Changing an antibody against a YlxR domain-containing protein

The target is a YlxR domain-containing protein from Bacillota: MKKIPMRMCVVTRERYPKMELLRIVKTSDGIVVDKTGKVNGHGCYIKRDIEVLNKARKNKILNRIFECDIDESIYEEIEKNID

The starting antibody Fv, with each chain numbered sequentially, is: VH: EVQLVESGGGLVQPGGSLRLSCAASGFDFDFNYMNWVRQAPGKGLEWVGEIKTKLTGYTTHYAESVKGRFTISRDDSKNSLYLQMNSLKTEDTAVYYCARLGLETPSSGGVTWVLEPWGQGTTVTVSS VL: DIVMTQTPLSLSVTPGQPASISCKSSQSLKEYFGINFLNWVLQKPGQSPQRLIYEASNRDSGVPDRFSGSGSGTDFTLKISRVEAEDVGVYYCMQILEYVTFGQGTKLEIK

Co-folded model of the target and the binder:
Amino acid sequence: MKKIPMRMCVVTRERYPKMELLRIVKTSDGIVVDKTGKVNGHGCYIKRDIEVLNKARKNKILNRIFECDIDESIYEEIEKNID
Amino acid sequence: EVQLVESGGGLVQPGGSLRLSCAASGFDFDFNYMNWVRQAPGKGLEWVGEIKTKLTGYTTHYAESVKGRFTISRDDSKNSLYLQMNSLKTEDTAVYYCARLGLETPSSGGVTWVLEPWGQGTTVTVSS
Amino acid sequence: DIVMTQTPLSLSVTPGQPASISCKSSQSLKEYFGINFLNWVLQKPGQSPQRLIYEASNRDSGVPDRFSGSGSGTDFTLKISRVEAEDVGVYYCMQILEYVTFGQGTKLEIK
């Protein structure tokens, strides 16, 4: 039986099926939400959950992960992709 | 000031039960994962288990040596962490510490996951 | 589970001399953009553990600069450039990537 791909949410530190997560990637052109899984670069995963996003915004974990300031437009883009 | 204070330790016979408490103050308890760590006399540190927060549905994980016998719970309204220990064995004799796993802003200005602070510990002795 | 292996388990050092402790993990502790989820803690006699180093190489607030951490992935080292009497105790490496696992501890003594 093939295993369902699992990834850790950087905020909750729990593992979830990859489809329940958003991939956030730092590229040469900035930080993007990777909707295709094909964006080149290093990234992290965040659970598709508004409370998880609010925690990330407050504790600035993405600033640590990407070693830069995170523009509010990135958080807004993540929010748009939560359903 | 951040503090963790363990209590509830004591002498208990093998097969018995004991409930430990950890009182927290000086930080946002309900946003931090809480851990129990123990140290048998003359031995090294051994992780016992972890309970996360409301954000994960209070998920718990345990070391294999205690799985099925120990239960970690928390009461966020009382800033309190608990360890229910059942079916105790002489091998469970140890000082029990609580410690938080959370994100902190170290002096360098970033955030990082840390396992601290540690309480002073409470001693559990399992002996006939 | 991630297994942490420390060497040596005991170290006897003349005051003023350097000390070095090795820690190896059974799998990589490096994630994201090179963050190593490895801490060093010290337990002085009769005390609770205290953090020395976080993320493999960063000193905690108030830790003297004679303490340094290095390494990445699976191999990590704690060095004390000049051991002082107050440094006696048991040093643990600790991973926090997947729950928590400690090394066996290294007892540092002054000879």
């Amino acid at each position: 039986m093939k295993k369902i791909p699992m990834r850790m949410c950087v905020v909750t530190r729990e593992r979830y099926p990859k489809m329940e997560l958003l991939r956030i990637v730092k590229t040469s052109d900035g930080i993007v939400v990777d909707k295709t899984g094909k964006v080149n670069g290093h990234g992290c995963y965040i659970k598709r959950d508004i409370e998880v996003l609010n925690k990330a915004r407050k504790n600035k974990i993405l600033n640590r992960i990407f070693e830069c300031d995170i523009d509010e437009s990135i958080y807004e883009e993540i929010e748009k992709n939560i359903d | 000031e951040v503090q963790l204070v363990e209590s509830g330790g004591g002498l208990v016979q093998p097969g018995g039960s004991l409930r430990l408490s950890c009182a927290a103050s000086g930080f946002d308890f309900d946003f931090n994962y809480m851990n129990w760590v123990r140290q048998a006399p003359g031995k090294g540190l051994e992780w016992v288990g972890e309970i996360k927060t409301k954000l994960t549905g209070y998920t718990t994980h345990y070391a294999e040596s205690v799985k099925g016998r120990f239960t970690i719970s928390r009461d966020d309204s009382k800033n309190s962490l608990y360890l229910q220990m059942n079916s105790l064995k002489t091998e469970d004799t140890a000082v029990y510490y609580c410690a938080r796993l959370g994100l902190e802003t170290p002096s360098s200005g970033g955030v990082t996951w840390v396992l601290e602070p540690w309480g002073q510990g409470t001693t559990v002795t399992v002996s006939s | 589970d991630i297994v942490m292996t420390q060497t040596p388990l005991s170290l006897s050092v003349t005051p003023g001399q350097p000390a070095s402790i090795s820690c190896k993990s059974s799998q990589s502790l490096k994630e994201y953009f090179g963050i190593n989820f490895l801490n060093w803690v010290l337990q002085k006699p009769g005390q609770s553990p205290q953090r020395l180093i976080y993320e493999a190489s960063n000193r905690d607030s108030g830790v003297p600069d004679r303490f340094s951490g290095s390494g990445s992935g699976t191999d990590f080292t704690l060095k004390i450039s000049r051991v002082e009497a107050e440094d006696v105790g048991v040093y643990y490496c600790m991973q926090i990537l997947e729950y928590v696992t400690f090394g066996q501890g290294t007892k540092l003594e002054i000879k």

All structures and outcomes here are computed, with a predicted score judging each change in place of an experiment.

Step 1. What does light Y32E do to the starting design? Result: predicted affinity is lower, and the start remains the working design. Light Tyr32, in CDR-L1, rests against target Val10, Cys44 and Ile65. Glutamate only grazes target Arg7 and Tyr45, the antibody shifts, and heavy Lys52 loses a hydrogen bond to the target backbone. A charged side chain is probably a poor substitute for a ring on this nonpolar patch.

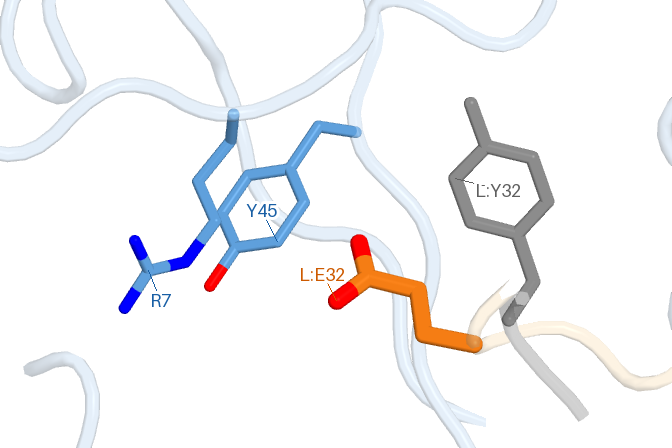
Light Y32E near target Arg7 and Tyr45, with the old binder laid onto the new pose, the old side chain gray, the new one orange and target residues blue. In every panel, a dashed line is a polar contact in that particular model; the text follows the consensus of the predictions, so the two can differ.

Step 2. How does the neighbouring change, light F33I, compare? Result: the score is essentially level, and the change is not kept. Light Phe33 lies against target Lys26, His42 and Phe66. Isoleucine keeps the latter two and reaches target Ile65 and Glu67. This position seems able to use a sizeable hydrophobic side chain whether or not it is aromatic.

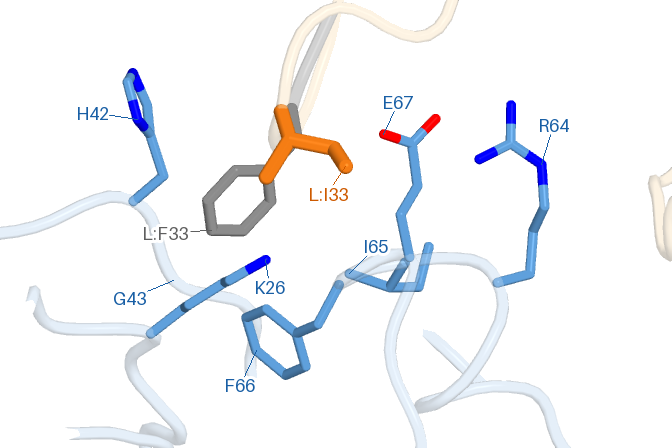
Light F33I with target Lys26, His42, Ile65, Phe66 and Glu67.

Step 3. What happens with heavy L103Q, in CDR-H3? Result: predicted affinity is far lower, so leucine stays. Heavy Leu103 sits against Asn59 and Ile61 in a helical part of the target. The variant cannot be placed reliably, leaving its contacts unknown. Glutamine is similar in size but polar, so the likely cost is the loss of a nonpolar partner for target Ile61.

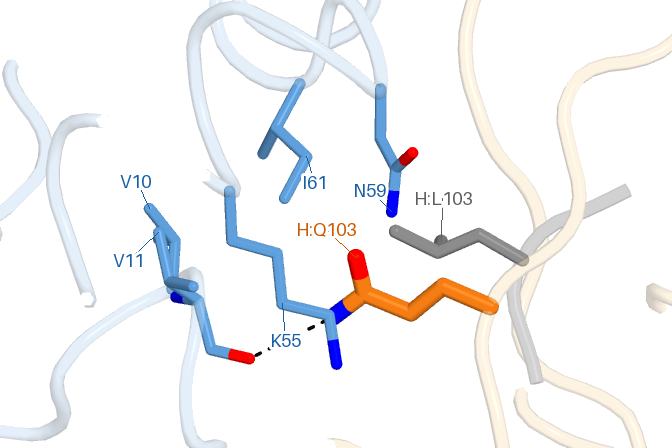
Heavy L103Q with target Val10, Val11, Lys55, Asn59 and Ile61.

Step 4. And heavy W113K, in the same loop? Result: it is far inferior by the score and is dropped. Heavy Trp113 covers target Val10, Arg13 and Ile61, whereas the lysine variant yields no dependable complex. A broad ring can lie against both aliphatic side chains and arginine. Lysine presumably gives up that surface while bringing a positive charge near target Arg13.

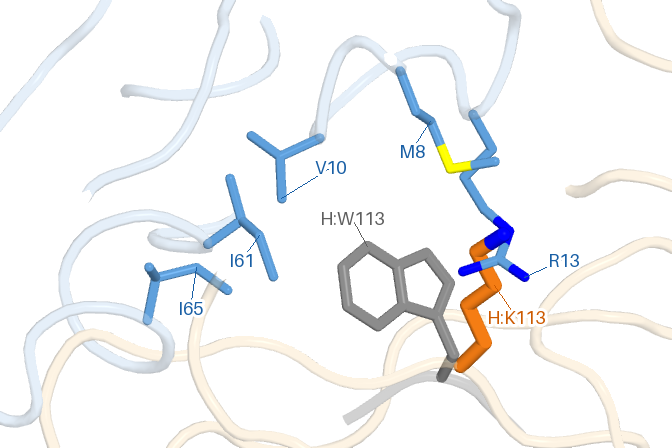
Heavy W113K laid onto the earlier pose, with target Met8, Val10, Arg13, Ile61 and Ile65.

Step 5. What comes of heavy K52A/T56E, in CDR-H2? Result: predicted affinity is much lower, and neither change is kept. Heavy Lys52 forms a salt bridge with target Glu14 and a hydrogen bond to the backbone of target Arg13, while heavy Thr56 touches target Thr12 and Glu14. The variant's placement is uncertain. Removing a positive charge and adding a negative one beside target Glu14 could cause repulsion, but the two effects cannot be separated.

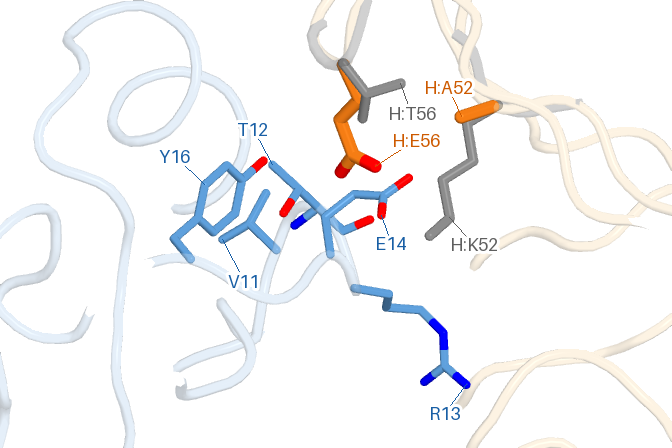
Heavy K52A/T56E laid onto the earlier pose, with target Thr12, Arg13 and Glu14.

Step 6. How does heavy W113Y/light I35D fare? Result: the pair is far inferior by the score and is set aside. Heavy Trp113 normally meets target Val10, Arg13 and Ile61, and light Ile35 meets target Arg64 and Ile65. No trustworthy arrangement emerges for the variant. Both the smaller ring and the aspartate reduce nonpolar surface, and either or both may be responsible.

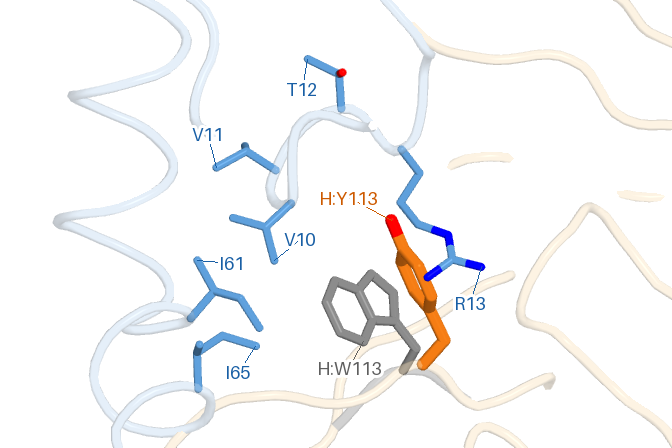
Heavy W113Y laid onto the earlier pose, with target Val10, Arg13, Ile61 and Ile65.

Step 7. What if two CDR-L1 residues change together, as light Y32E/F33T? Result: predicted affinity is lower, and the working design stands. The two rings span target Val10, Lys26, His42, Cys44, Ile65 and Phe66. In the shifted complex, light Glu32 only brushes target Arg7, His42 and Tyr45, and light Thr33 skims the patch the tyrosine has left. Smaller polar residues apparently cannot replace that packing.

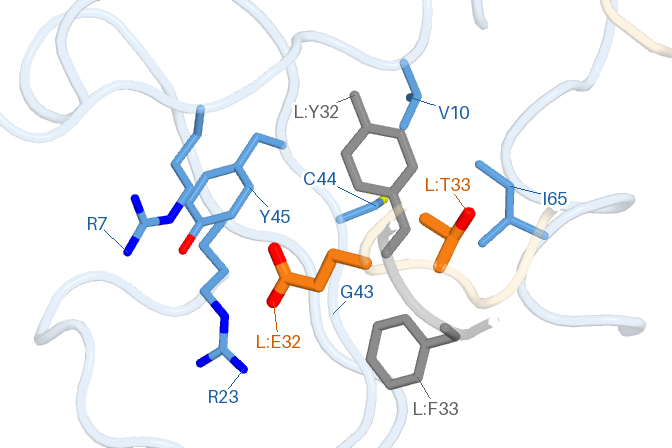
Light Y32E/F33T with target Arg7, Val10, Cys44, Tyr45 and Ile65, the old binder laid onto the new pose.

Step 8. What is the effect of heavy Y33F, in CDR-H1? Result: predicted affinity is higher, and this becomes the working design. Heavy Tyr33 hydrogen-bonds to the backbone of target Val11 and Thr12. Phenylalanine gives up those bonds but still lies against target Thr12 and Arg13, and heavy Lys52 gains a bond to the backbone of target Thr12. A hydroxyl must shed water to enter an interface, and here its bonds may not repay that cost.

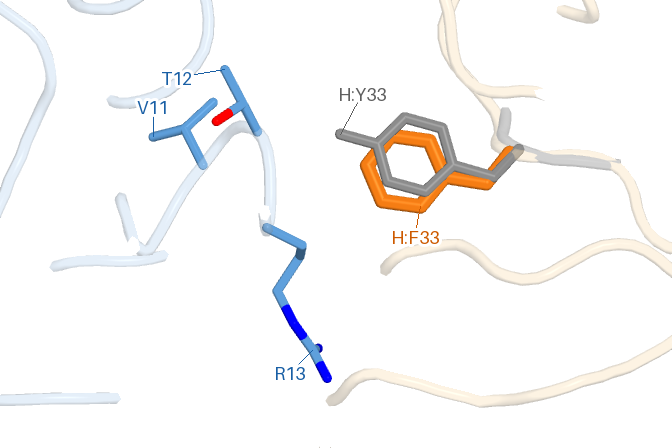
Heavy Y33F with target Val11, Thr12 and Arg13.

Step 9. What about heavy F33N at the same position? Result: it is inferior by the score to the new working design, so phenylalanine stays. Where the ring presses on target Thr12 and Arg13, asparagine makes only faint contact with the threonine. Together with step 8, this suggests that ring packing matters more here than the ability to form hydrogen bonds.

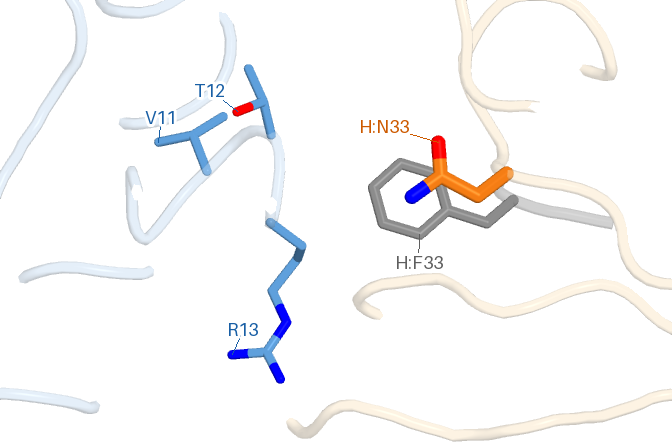
Heavy F33N with target Val11, Thr12 and Arg13.

Step 10. How does the design respond to light E55Q, in CDR-L2? Result: predicted affinity is lower, and glutamate is retained. Light Glu55 forms a salt bridge with target Arg64, while glutamine finds no lasting partner on the target. Since the two side chains are nearly the same shape, the negative charge is probably what counts.

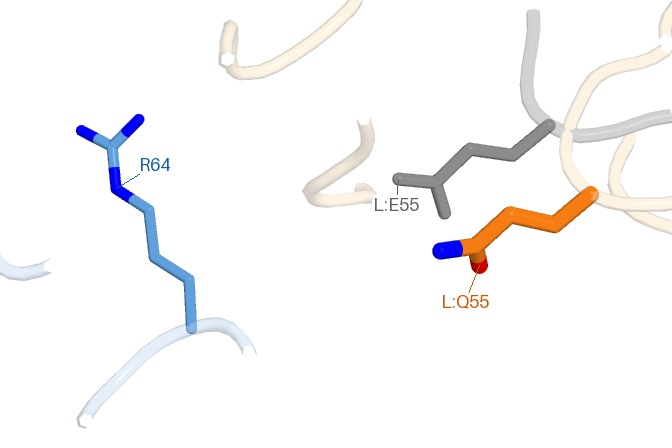
Light E55Q with target Arg64.

Step 11. What follows from reversing two charges with heavy K52E/light E98R? Result: the variant is far inferior by the score and is discarded. Heavy Lys52 pairs with target Glu14, and light Glu98 with target Arg15. After the change, each of these neighbouring strand residues faces a charge of its own sign. Repulsion is a plausible cause, though the share of each reversal is unknown.

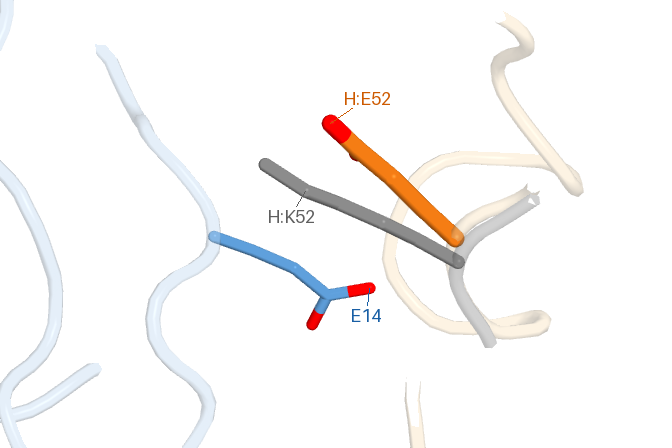
Heavy K52E with target Glu14, the old binder laid onto the new pose.

Step 12. Where does heavy V111E, in CDR-H3, lead? Result: predicted affinity is lower, so valine remains. Heavy Val111 only skirts target Asn59, Lys60 and Arg64. Glutamate settles against target Asn59 and hydrogen-bonds to it, while heavy His61 loses its bond to target Glu14. These contacts do not clearly explain the outcome, although partly burying a charge without a salt bridge may contribute.

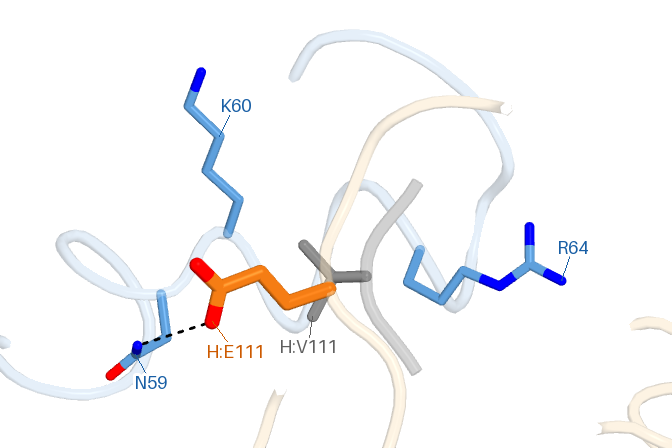
Heavy V111E with target Asn59, Lys60 and Arg64.

Step 13. How does light Y32E/F33T behave now that heavy Phe33 is in place? Result: it is far inferior by the score and is again left out. The complex shifts, with light Glu32 forming a salt bridge to target Arg23 and a hydrogen bond to target Tyr45. Both new residues also make backbone hydrogen bonds with target His42. These polar links apparently fail to make up for the rings' lost packing around target Val10, Ile65 and Phe66.

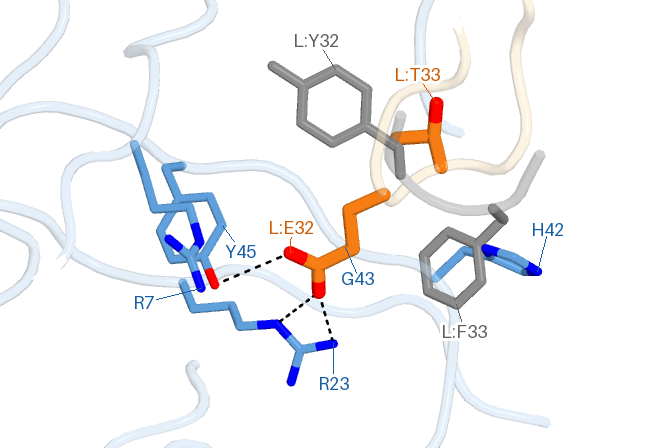
Light Y32E/F33T with target Arg23, His42 and Tyr45, the old binder laid onto the new pose.

Step 14. What does heavy F31E/light E31H do? Result: predicted affinity is much higher, and both changes join the working design. Heavy Phe31 leans on target Lys55, whereas glutamate makes a backbone hydrogen bond with that residue and a salt bridge with target Lys58. Light position 31 has no stable target contact before or after. An acid beside two helical lysines is an appealing explanation, but neither change is tested alone, so the credit belongs to the pair.

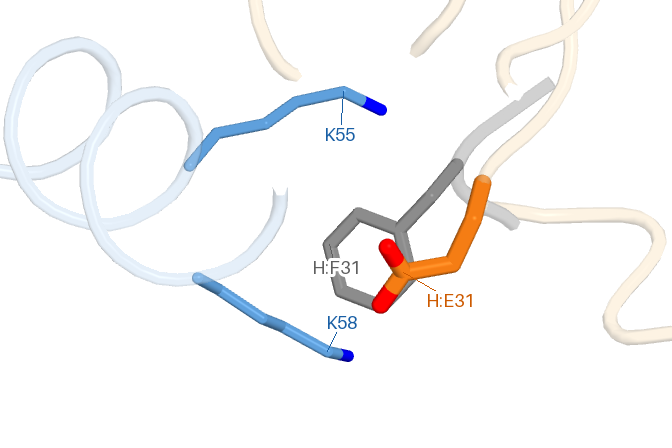
Heavy F31E with target Lys55 and Lys58.

Step 15. How does light L97M, in CDR-L3, compare? Result: predicted affinity is about the same, and leucine stays. Both residues hydrogen-bond to target Arg13 through their own backbone, and light Glu98 picks up a contact with target Met8 in the variant. A main-chain bond can survive a side-chain swap, which probably explains the tolerance.

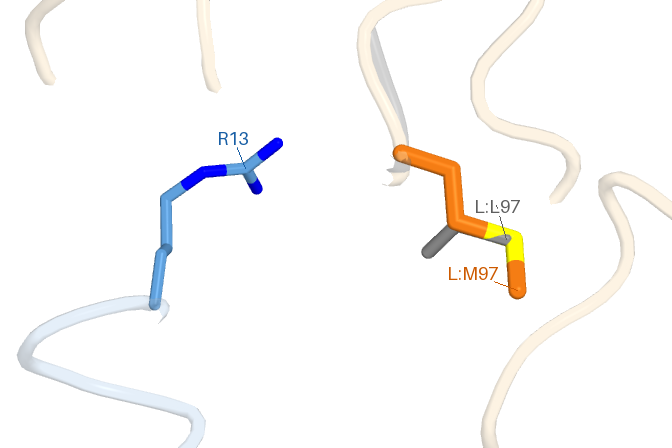
Light L97M with target Arg13.

Step 16. What happens with heavy L55R/light E55Q? Result: the pair is far inferior by the score and is not adopted. Heavy Leu55 nestles against target Thr12, Glu51 and Val52, and light Glu55 pairs with target Arg64. The variant has no reliable predicted placement. Light E55Q is already unfavorable alone in step 10, and arginine may add a poor fit in the leucine's niche despite the nearby target Glu51.

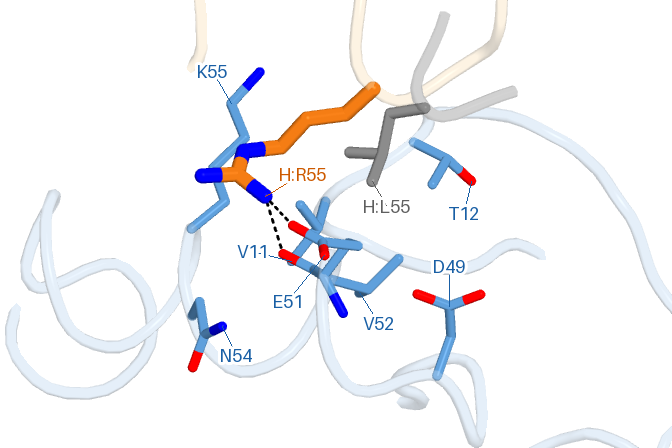
Heavy L55R with target Thr12, Asp49, Glu51, Val52 and Lys55.

Step 17. What is the effect of heavy K52N? Result: the score is practically unchanged, and lysine is retained. Asparagine loses the salt bridge to target Glu14 but hydrogen-bonds to it instead, and it keeps the bond to the backbone of target Thr12. The positive charge therefore seems dispensable if a hydrogen-bond donor remains, something the alanine and glutamate side chains of steps 5 and 11 do not offer.

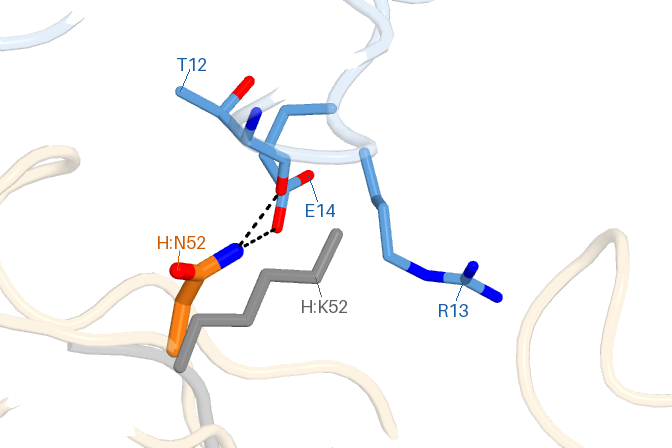
Heavy K52N with target Thr12, Arg13 and Glu14.

Step 18. What does heavy G110Q, in CDR-H3, bring? Result: predicted affinity is about level, and the change is not carried forward. Heavy Gly110 scarcely reaches target Arg64, while glutamine lies along it and forms a hydrogen bond. The added contact may be offset by the cost of holding a flexible side chain still.

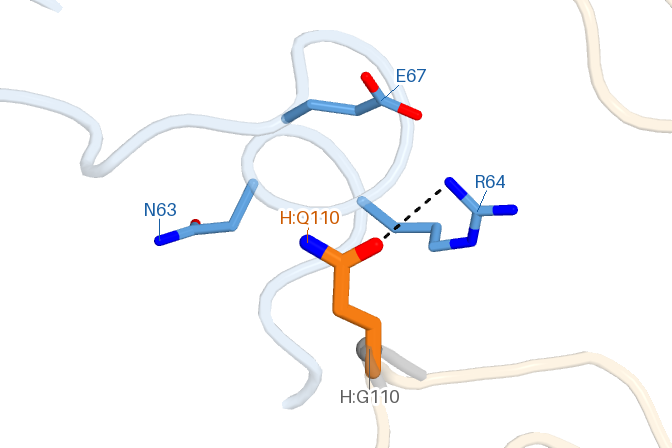
Heavy G110Q with target Asn63, Arg64 and Glu67.

The best design overall comes from step 14 and carries heavy F31E/Y33F and light E31H. Its predicted affinity is far higher than that of the start, and its interface is modelled with confidence.

Its sequence is: VH: EVQLVESGGGLVQPGGSLRLSCAASGFDFDENFMNWVRQAPGKGLEWVGEIKTKLTGYTTHYAESVKGRFTISRDDSKNSLYLQMNSLKTEDTAVYYCARLGLETPSSGGVTWVLEPWGQGTTVTVSS VL: DIVMTQTPLSLSVTPGQPASISCKSSQSLKHYFGINFLNWVLQKPGQSPQRLIYEASNRDSGVPDRFSGSGSGTDFTLKISRVEAEDVGVYYCMQILEYVTFGQGTKLEIK

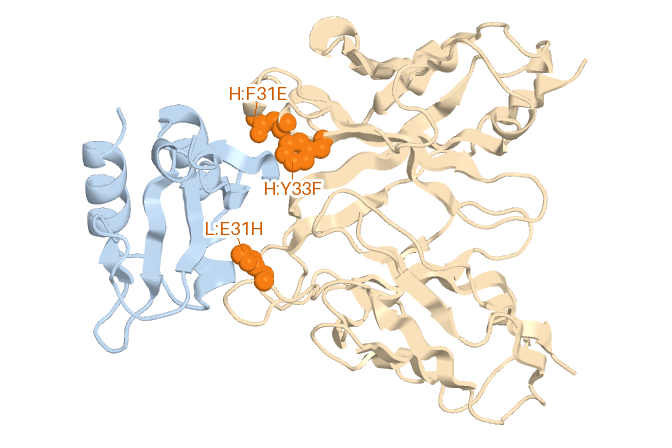
The final complex, with the target pale blue, the binder pale orange and side chains that differ from the start as orange spheres.

So what does this target want from a binder? Around target Thr12, Arg13 and Glu14, the predictions favor rings backed by hydrogen-bond donors: phenylalanine at heavy 33, tryptophan at heavy 113, and lysine or asparagine at heavy 52. Heavy Thr59 and His61 also bond to target Glu14, while the backbones of light 96 and 97 hold target Arg13.

On the target's helices, they favor hydrophobic side chains, with heavy Leu103 against target Ile61 and phenylalanine or isoleucine at light 33 against target Ile65 and Phe66. Tyrosine is preferred to glutamate at light 32, although it is not among the main contacts in the final model. Heavy Leu55 and light Ile35 also pack at the interface, but they are changed only in pairs.

Acidic residues are favored where they meet a basic partner without displacing nonpolar packing of this kind. Light Glu55 with target Arg64 is the clearest case, while the evidence for heavy Glu31 with target Lys58 and light Glu98 with target Arg15 comes from paired changes. The predictions argue against putting polar residues in place of the hydrophobic anchors, facing target Glu14 or Arg15 with a like charge, and assuming that an extra hydrogen bond will improve a design.